Mutations in a minibinder against competence damage-inducible protein A

The target is competence damage-inducible protein A from Candidatus Mesenet, or possibly one domain of it. The site is a largely helical surface, bordered by loops and strands, that mixes polar and nonpolar side chains.

Target sequence: MLDQDILNKALACYKKIKESNFKIAIAESCSGGLLSFLFTTAAGASTILDCAFVTYSNDSKSKILGVQEETLRNYGAVSKEVANEMACGALLRSNANIAVAITGIAGPGGGSSCKPVGLVYISCMLSKVNIDCKEYHFNYDDRNKIQVAAADAALDFILDRVENA

Starting binder, 64 residues: MSEFFKGLDASKMSPEEIKKAKKQFIAYAKENGESPLTAMQALLNKGELTEEEAEKLQEVYHAQ

Here is the predicted structure of the unmutated complex.
């Protein structure tokens, strides 16, 4: 169950994006659509949320968002490089002027010594050339807690980028 | 750095021209030890691409 703190944060993101006359596109993988859902909890979300892509498989990242197959091969789906290409793909394929992408390892499987469970990359683009990506390490024993933490971190990142734009 | 990456416009390029440009930029990034989007950002930050040129290159890189 989503708590009131994350719902309030989603509302704050909505208000700031609306104040800036921005529209946002969202690309999700491990978060499963949760970030997109959180934006829809704000009344009037249609004024700022353009679209969302849930590109869960590597093939869908390539076919739907234009993530290069070489990038997936060289860096893996859970990487700064793929997160950035997911965000750029979402921006180019939408009417948004902000895009955010999430890719990571929610677990309980899928981790390794190099890329452990809880590793998440979040990329945020304010324009076709203004991109930033953050690496997160969520140390939870529950897949759903990692998914929520990723969406929560994405809301914080979006707020920071829009406030400092 | 190649002037080739400064004049790109996906709306005026054939599919083959786009494919060639993508391959050339990927090769350029690899030669510099960077991923393509990181290389693009580095060129912008060094002033070797304008924002408009970087946007055009980004559009070509993600074109179908």
């Amino acid at each position: 169950m989503l708590d009131q703190d994350i719902l309030n944060k989603a509302l704050a993101c909505y208000k700031k994006i609306k104040e800036s006359n921005f529209k946002i596109a969202i690309a999700e993988s491990c978060s499963g659509g949760l970030l997109s859902f959180l934006f829809t909890t704000a009344a009037g979300a249609s004024t700022i949320l353009d679209c969302a892509f849930v590109t869960y498989s590597n093939d869908s990242k390539s076919k739907i968002l234009g993530v290069q197959e070489e990038t997936l091969r060289n860096y893996g789906a859970v990487s700064k490089e793929v997160a950035n290409e997911m965000a750029c793909g979402a921006l180019l394929r939408s009417n948004a002027n902000i895009a955010v992408a999430i890719t990571g390892i929610a677990g309980p499987g899928g981790g390794s010594s190099c890329k452990p469970v809880g590793l998440v990359y979040i990329s945020c683009m304010l324009s076709k050339v203004n991109i930033d990506c953050k690496e997160y390490h969520f140390n939870y024993d529950d897949r759903n807690k990692i998914q929520v933490a990723a969406a929560d971190a994405a809301l914080d990142f979006i707020l920071d980028r829009v406030e400092n734009a | 750095m190649s002037e080739f990456f400064k004049g790109l416009d996906a709306s005026k390029m054939s599919p083959e021209e786009i494919k060639k440009a993508k391959k050339q930029f990927i090769a350029y990034a690899k030669e510099n030890g960077e991923s393509p989007l990181t290389a693009m950002q580095a060129l912008l930050n060094k002033g070797e691409l304008t924002e408009e040129e970087a946007e055009k290159l980004q559009e070509v890189y993600h074109a179908q």

All structures and effects on binding described here come from computational prediction, not from laboratory measurement. Each variant is built on the running best, initially the starting binder, and compared with it.

(1) Predicted binding verdict for Y to F at position 61 in the binder: worsened. In the binder's fourth helix, Y61 lies against target Q68 and E85, hydrogen-bonding to Q68 through its backbone and to E85 through its side chain. The variant yields no reliable bound structure. Since phenylalanine lacks only the hydroxyl, that polar group probably helps fix the ring beside the target's carboxylate. Y61 stays.

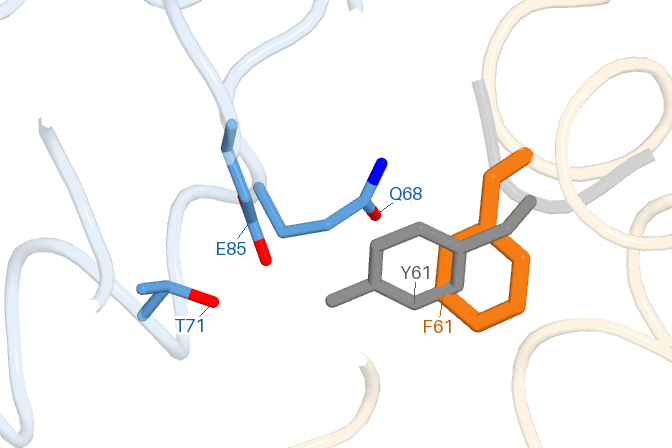
Y to F at binder position 61, overlaid on the earlier pose near target Q68, T71 and E85, with the old side chain gray, the new one orange and target residues blue. Each close-up shows one of several predicted models, with close polar atoms joined by dashes; the discussion ignores those that don't recur across predictions.

(2) Together, E to W at position 34 and E to L at position 59 are predicted to make the binder bind worse. Binder E34, in a loop, has no consistent target contact, whereas E59, in the fourth helix, forms a salt bridge with target K128. The variant cannot be placed with confidence. Losing the charge pair is a plausible cause, but the bulky tryptophan may also contribute. Neither mutation is kept.

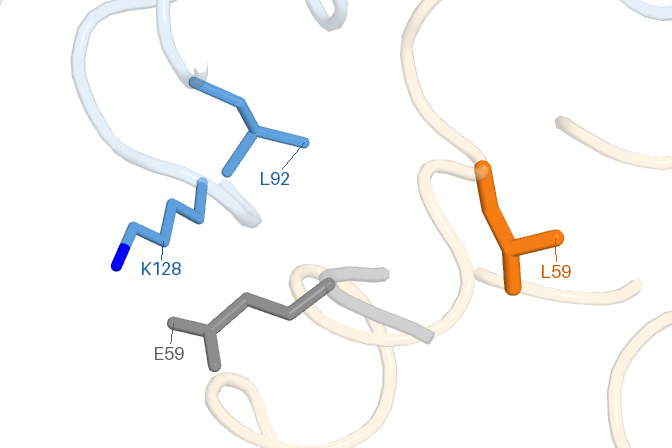
E to L at binder position 59, overlaid on the earlier pose near target L92 and K128.

(3) Relative to the running best, H to M at position 62 seems, in the model, to strongly favor complex formation. Near the end of the fourth helix, binder H62 rests against target E85, C88 and L92 and hydrogen-bonds to the E85 backbone. Methionine gives up that bond but keeps the packing, adds target G66 and preserves a backbone hydrogen bond to target R93. Binder Y61 also gains a hydrogen bond to target T71. A flexible, nonpolar chain likely suits the cysteine and leucine surface better than a polar ring. This variant becomes the running best.

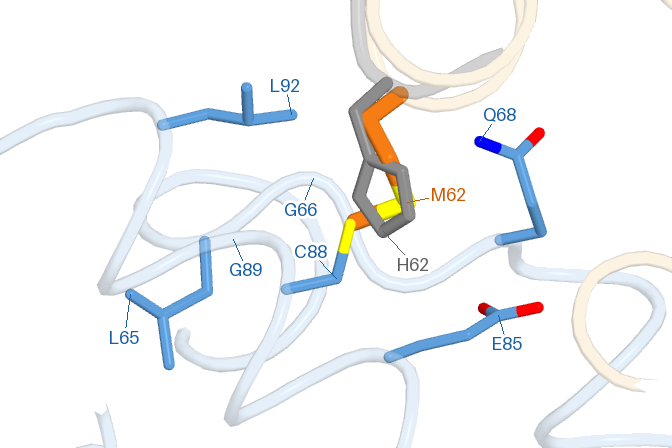
H to M at binder position 62, with target G66, E85, C88 and L92.

(4) The model estimates that I to Y at position 26 leaves binding essentially unchanged. From the second helix, binder I26 only grazes target E70. Tyrosine reaches across target Q68, E70 and T71 and hydrogen-bonds to both the backbone and side chain of T71. These additions bring no evident benefit, perhaps because they displace equally good interactions with water. I26 is retained.

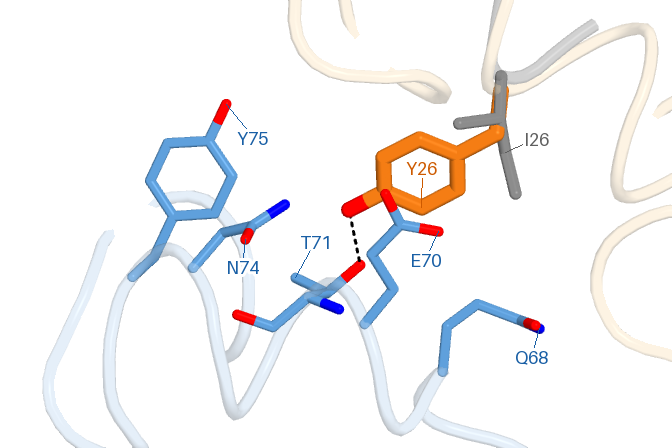
I to Y at binder position 26, with target Q68, E70 and T71.

(5) S to Y at position 35, when compared with the running best, produces looser predicted binding. Binder S35 is a loop residue lying against target E81. Tyrosine extends the packing to target Y75 and E85 and hydrogen-bonds to the E81 backbone and the E85 side chain. The richer contacts do not explain the decline, although a large ring could strain the loop. S35 remains.

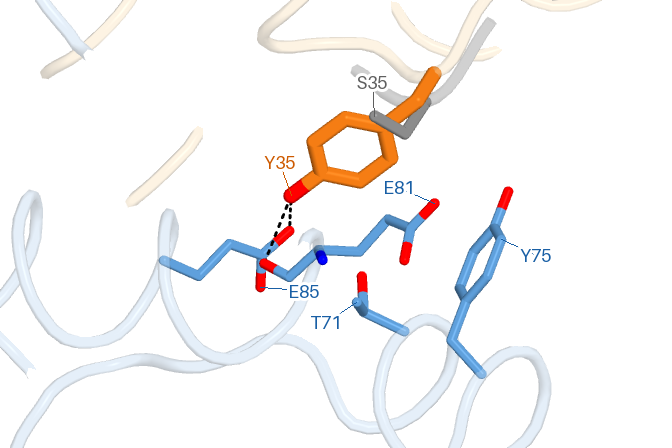
S to Y at binder position 35, with target Y75, E81 and E85.

(6) Computed binding verdict for E to D at position 55 with M to A at position 62: greatly worsened. In the fourth helix, binder E55 leans on target K128, while M62 covers target G66, E85, C88 and L92. With both shortened, no dependable pose emerges. Alanine would leave much of the nonpolar patch uncovered, but this pairing cannot show how much either mutation costs. Both are discarded.

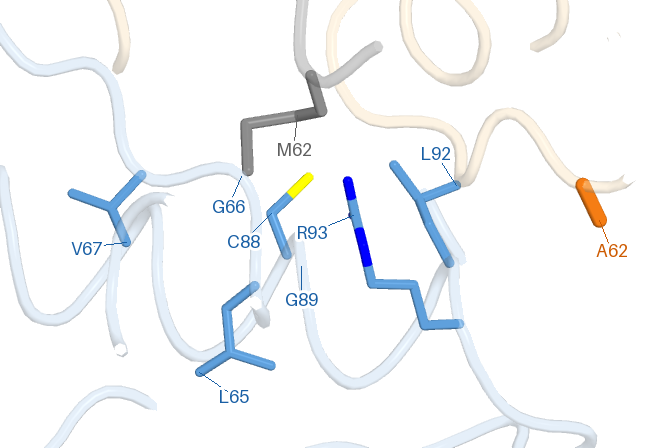
M to A at binder position 62, overlaid on the earlier pose near target G66, C88, L92 and R93.

(7) With M to L at position 62, the binder is expected to bind about as well as before. Leucine loses methionine's contact with target G66 but still packs against target E85, C88 and L92, and the backbone hydrogen bond to target R93 persists. The position therefore appears to need a nonpolar side chain of roughly this size, with no special requirement for sulfur. The running best keeps M62.

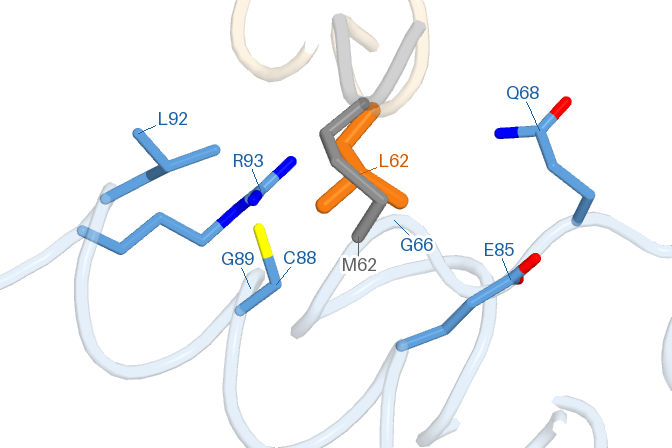
M to L at binder position 62, with target G66, E85, C88, L92 and R93.

(8) Relative to the running best, L to K at position 37 is predicted to strongly disfavor complex formation. Binder L37, in the third helix, sits against target N84 and E85. Lysine merely brushes target N84 and I131, and binder Q41 loses its hydrogen bond to the backbone of target V129. No salt bridge forms despite the nearby glutamate, suggesting that close nonpolar packing matters more here than opposite charge. L37 stays.

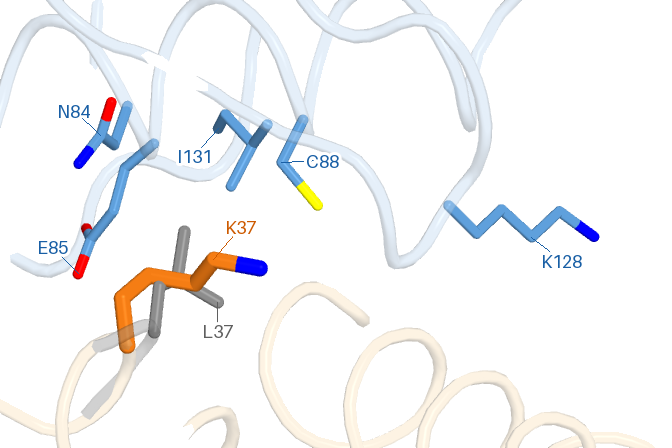
L to K at binder position 37, with target N84, E85 and I131.

(9) The model estimates that K to E at position 22 with E to I at position 59 sharply diminishes binding. In the running best, binder K22 in the second helix is in marginal contact with target Q68, as is binder E59 with target L92 and K128. Neither replacement holds a steady contact, and the binder shifts on the target. Binder G33 gains a backbone hydrogen bond to target Y75, and binder M40 and A54 take over from Q41 and L44 at target V129, while binder E55 leaves target K128. Altered charge may drive this rearrangement, but neither mutation can be singled out. Neither is carried forward.

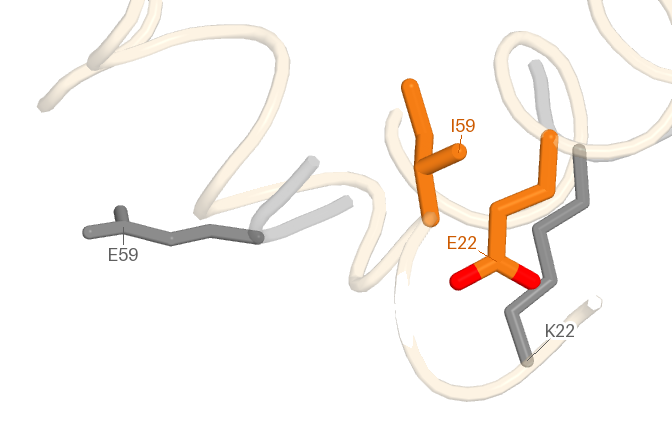
E to I at binder position 59 and K to E at position 22, with the old binder overlaid on the new pose and no target residue near enough to draw.

(10) Y to W at position 61, compared with the running best, gives much looser modelled binding. Tryptophan preserves the contacts with target Q68 and a hydrogen bond to target E85, but loses tyrosine's packing against E85 and its hydrogen bond to target T71. An aromatic hydrogen-bond donor is apparently not enough, as the larger indole presents its donor in a different geometry. Y61 is retained.

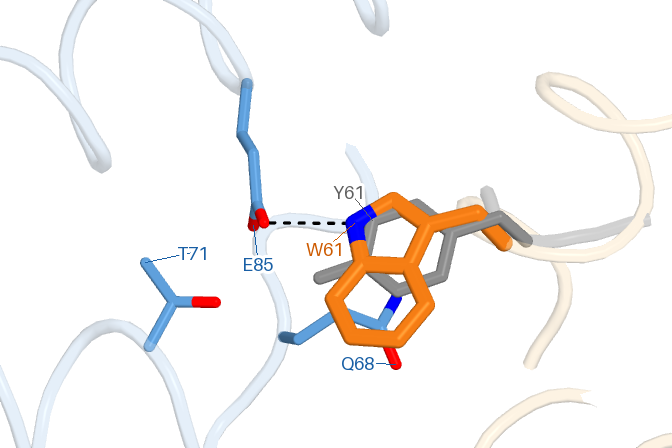
Y to W at binder position 61, with target Q68, T71 and E85.

(11) Predicted binding verdict for A to E at position 39 with A to V at position 54: improved. Binder position 39, in the third helix, has no stable target contact before or after. In the fourth helix, binder A54 scarcely reaches target V129, whereas valine packs against it. Closer nonpolar contact is the likelier explanation, though an indirect effect of the glutamate is not excluded. Both mutations enter the running best.

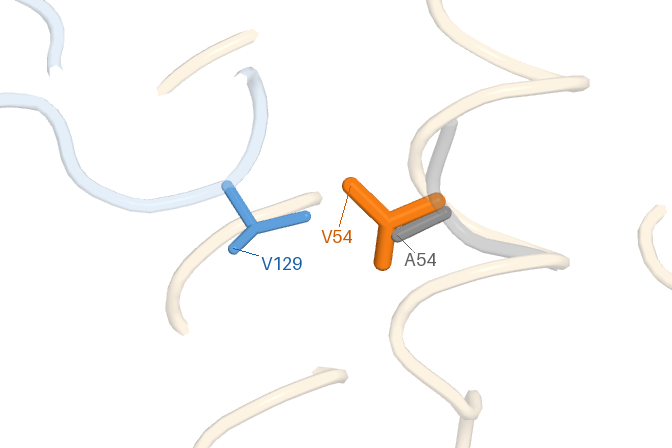
A to V at binder position 54, with target V129.

(12) Combining E to L at position 59 with Q to M at position 64 is predicted to make the binder bind far worse. Binder E59 lightly touches target L92 and K128. The terminal residue, Q64, lies against target G66 and hydrogen-bonds to target R93 and the backbone of target S62 and K63. The variant has no trustworthy pose. Methionine cannot replace the amide's hydrogen bonds, and leucine removes a charge near the target lysine, so either could be responsible. Both are dropped.

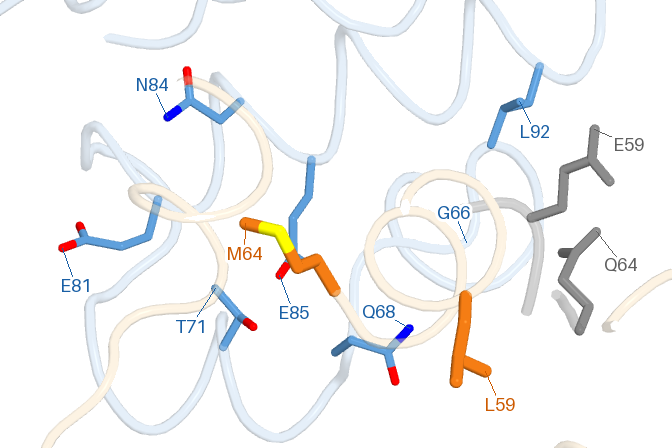
Q to M at binder position 64 and E to L at position 59, overlaid on the earlier pose with target residues including G66 and L92.

(13) Relative to the running best, K to Q at position 22 with T to S at position 38 seems to favor complex formation in the prediction. Where binder K22 only skims target Q68, glutamine hydrogen-bonds to it, as paired amides readily can. In the third helix, serine gives up the faint contact of binder T38 with target N84. Binder I26 and S35 settle against target E70 and E81, respectively, while binder Q41 loses a hydrogen bond to the backbone of target I131. The new amide pairing may account for the gain, but it is not tested alone. The running best takes both mutations.

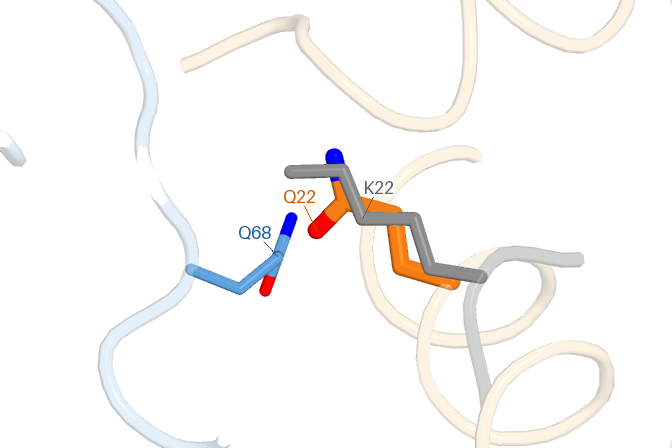
K to Q at binder position 22, with target Q68.

(14) The model estimates that V to I at position 54 with Q to I at position 64 greatly diminishes binding. Binder V54 packs against target V129, and binder Q64 hydrogen-bonds to the backbone of target S62 and K63. No bound arrangement is predicted with confidence. Isoleucine might crowd the first site and cannot supply side-chain hydrogen bonds at the second, and the two effects are not separated. V54 and Q64 stay.

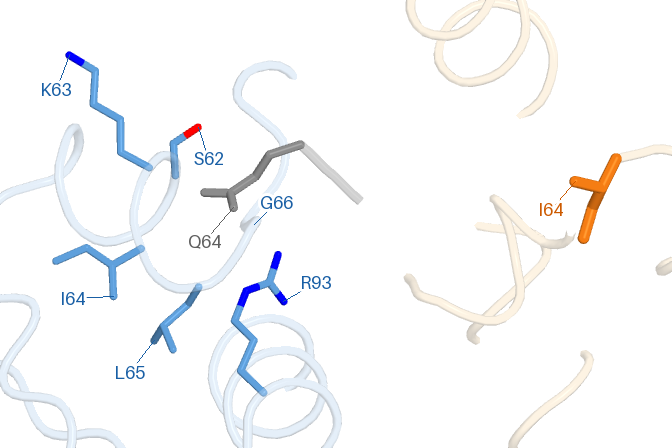
Q to I at binder position 64, overlaid on the earlier pose near target S62, K63 and R93.

(15) S in place of Y at position 61, compared with the running best, produces much looser predicted binding. Binder Y61 packs against target Q68 and E85 and hydrogen-bonds to target T71 and E85; with serine, the pose is uncertain. Serine has a hydroxyl but neither the reach nor the ring. Together with variants 1 and 10, this suggests that tyrosine's shape and hydroxyl both matter. Y61 remains.

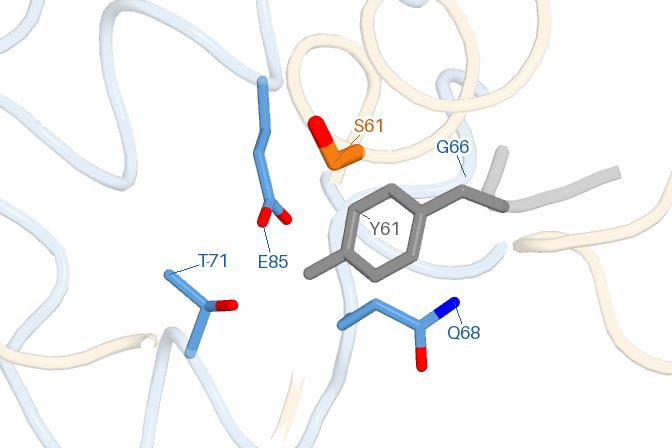
Y to S at binder position 61, overlaid on the earlier pose near target Q68, T71 and E85.

(16) Computed binding verdict for Q to V at position 41: greatly worsened. Binder Q41, in the third helix, makes only slight contact with target V129 and I131, yet the valine variant has no reliable pose. Such light contacts do not explain so large an effect. Glutamine does reach the target backbone in earlier designs, which valine's side chain could not bond to, and a beta-branched residue may also unsettle the helix. Q41 is kept.

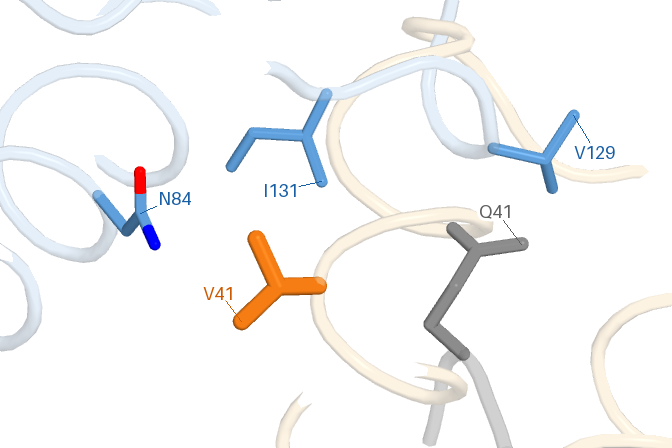
Q to V at binder position 41, overlaid on the earlier pose near target N84, V129 and I131.

(17) Q to R at position 58 with M to R at position 62 is expected to make the binder bind far worse. In the fourth helix, binder Q58 packs against target C88 and K128 and hydrogen-bonds to the K128 backbone, beside the patch that binder M62 covers. The double mutant cannot be confidently placed. Positive charges probably sit poorly on a partly nonpolar surface flanked by target R93 and K128, though their individual costs are unknown. Neither is adopted.

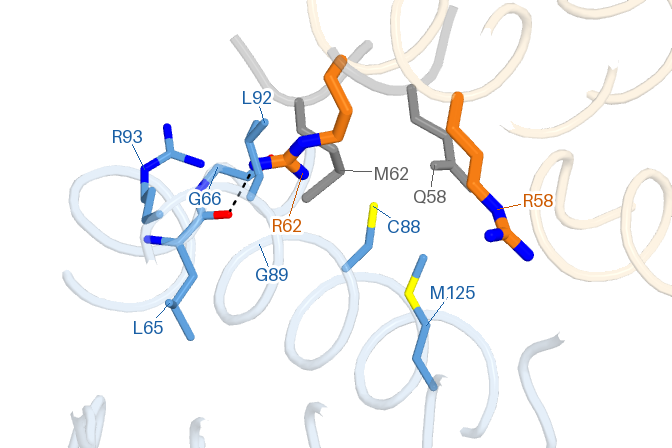
M to R at binder position 62 and Q to R at position 58, with target C88, L92 and R93.

(18) Relative to the running best, E to D at position 55 is predicted to strongly disfavor complex formation. Like glutamate, aspartate packs against target K128, and it even adds a salt bridge. However, binder E59 loses its own salt bridge to K128, and binder I26 and S35 lose their packing against target E70 and E81, while binder Q64 gains a hydrogen bond to the backbone of target G66. The shorter acid may capture the lysine at the expense of the wider fit, so it could also account for much of the decline in variant 6. E55 stays.

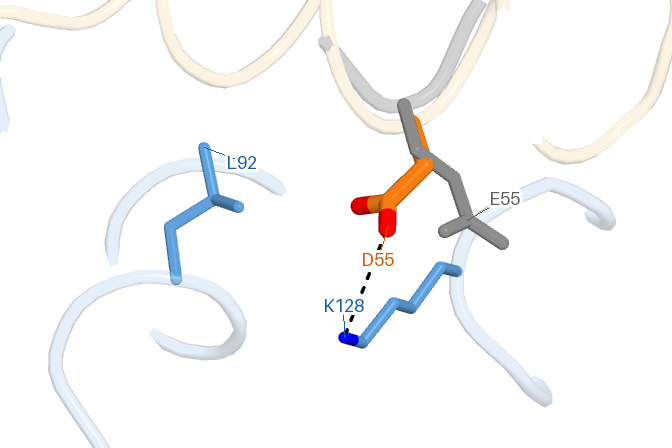
E to D at binder position 55, with target L92 and K128.

The best design overall is variant 13, which carries K to Q at position 22, T to S at 38, A to E at 39, A to V at 54 and H to M at 62. It is predicted to bind far better than the starting binder, with a confidently modelled interface.

Final binder: MSEFFKGLDASKMSPEEIKKAQKQFIAYAKENGESPLSEMQALLNKGELTEEEVEKLQEVYMAQ

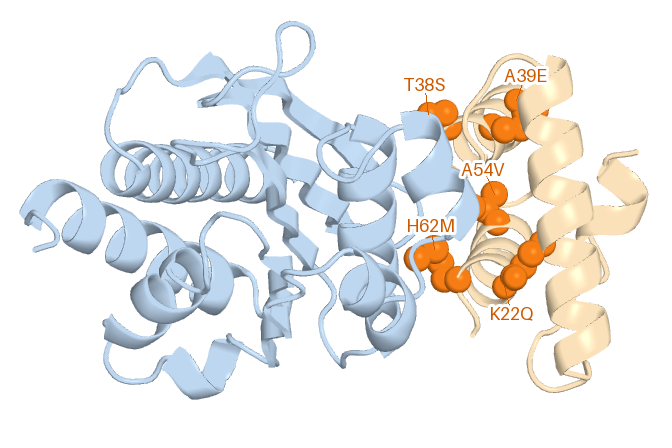
The whole final complex, with the target pale blue, the binder pale orange and the side chains that differ from the start as orange spheres.

The predictions favor an interface centered on the binder's fourth helix. Binder position 62 calls for a medium-sized nonpolar side chain, methionine or leucine, over target C88 and L92. Position 61 favors tyrosine, with its ring against target Q68 and E85 and hydrogen bonds to target T71 and E85. From the third helix, leucine at binder position 37 covers target N84, E85 and C88, and glutamine is preferred to valine at 41. Binder L44, E51 and V54 surround target V129, while binder E55, Q58 and E59 hold target K128 through packing, a hydrogen bond to its backbone and a salt bridge, respectively. At the edges, glutamines at binder positions 22 and 64 supply hydrogen bonds, although the evidence for them, as for V54, Q58 and E59, comes from paired mutations.

The predictions argue against replacing binder Y61 with phenylalanine, tryptophan or serine, putting lysine at 37, shortening E55 or enlarging S35 to tyrosine. More tentatively, they disfavor arginines at binder positions 58 and 62 and nonpolar residues at 59 and 64. Extra contacts alone do not ensure better predicted binding, and the favored side chains appear to be those that fit their own patch without disturbing the rest of the interface.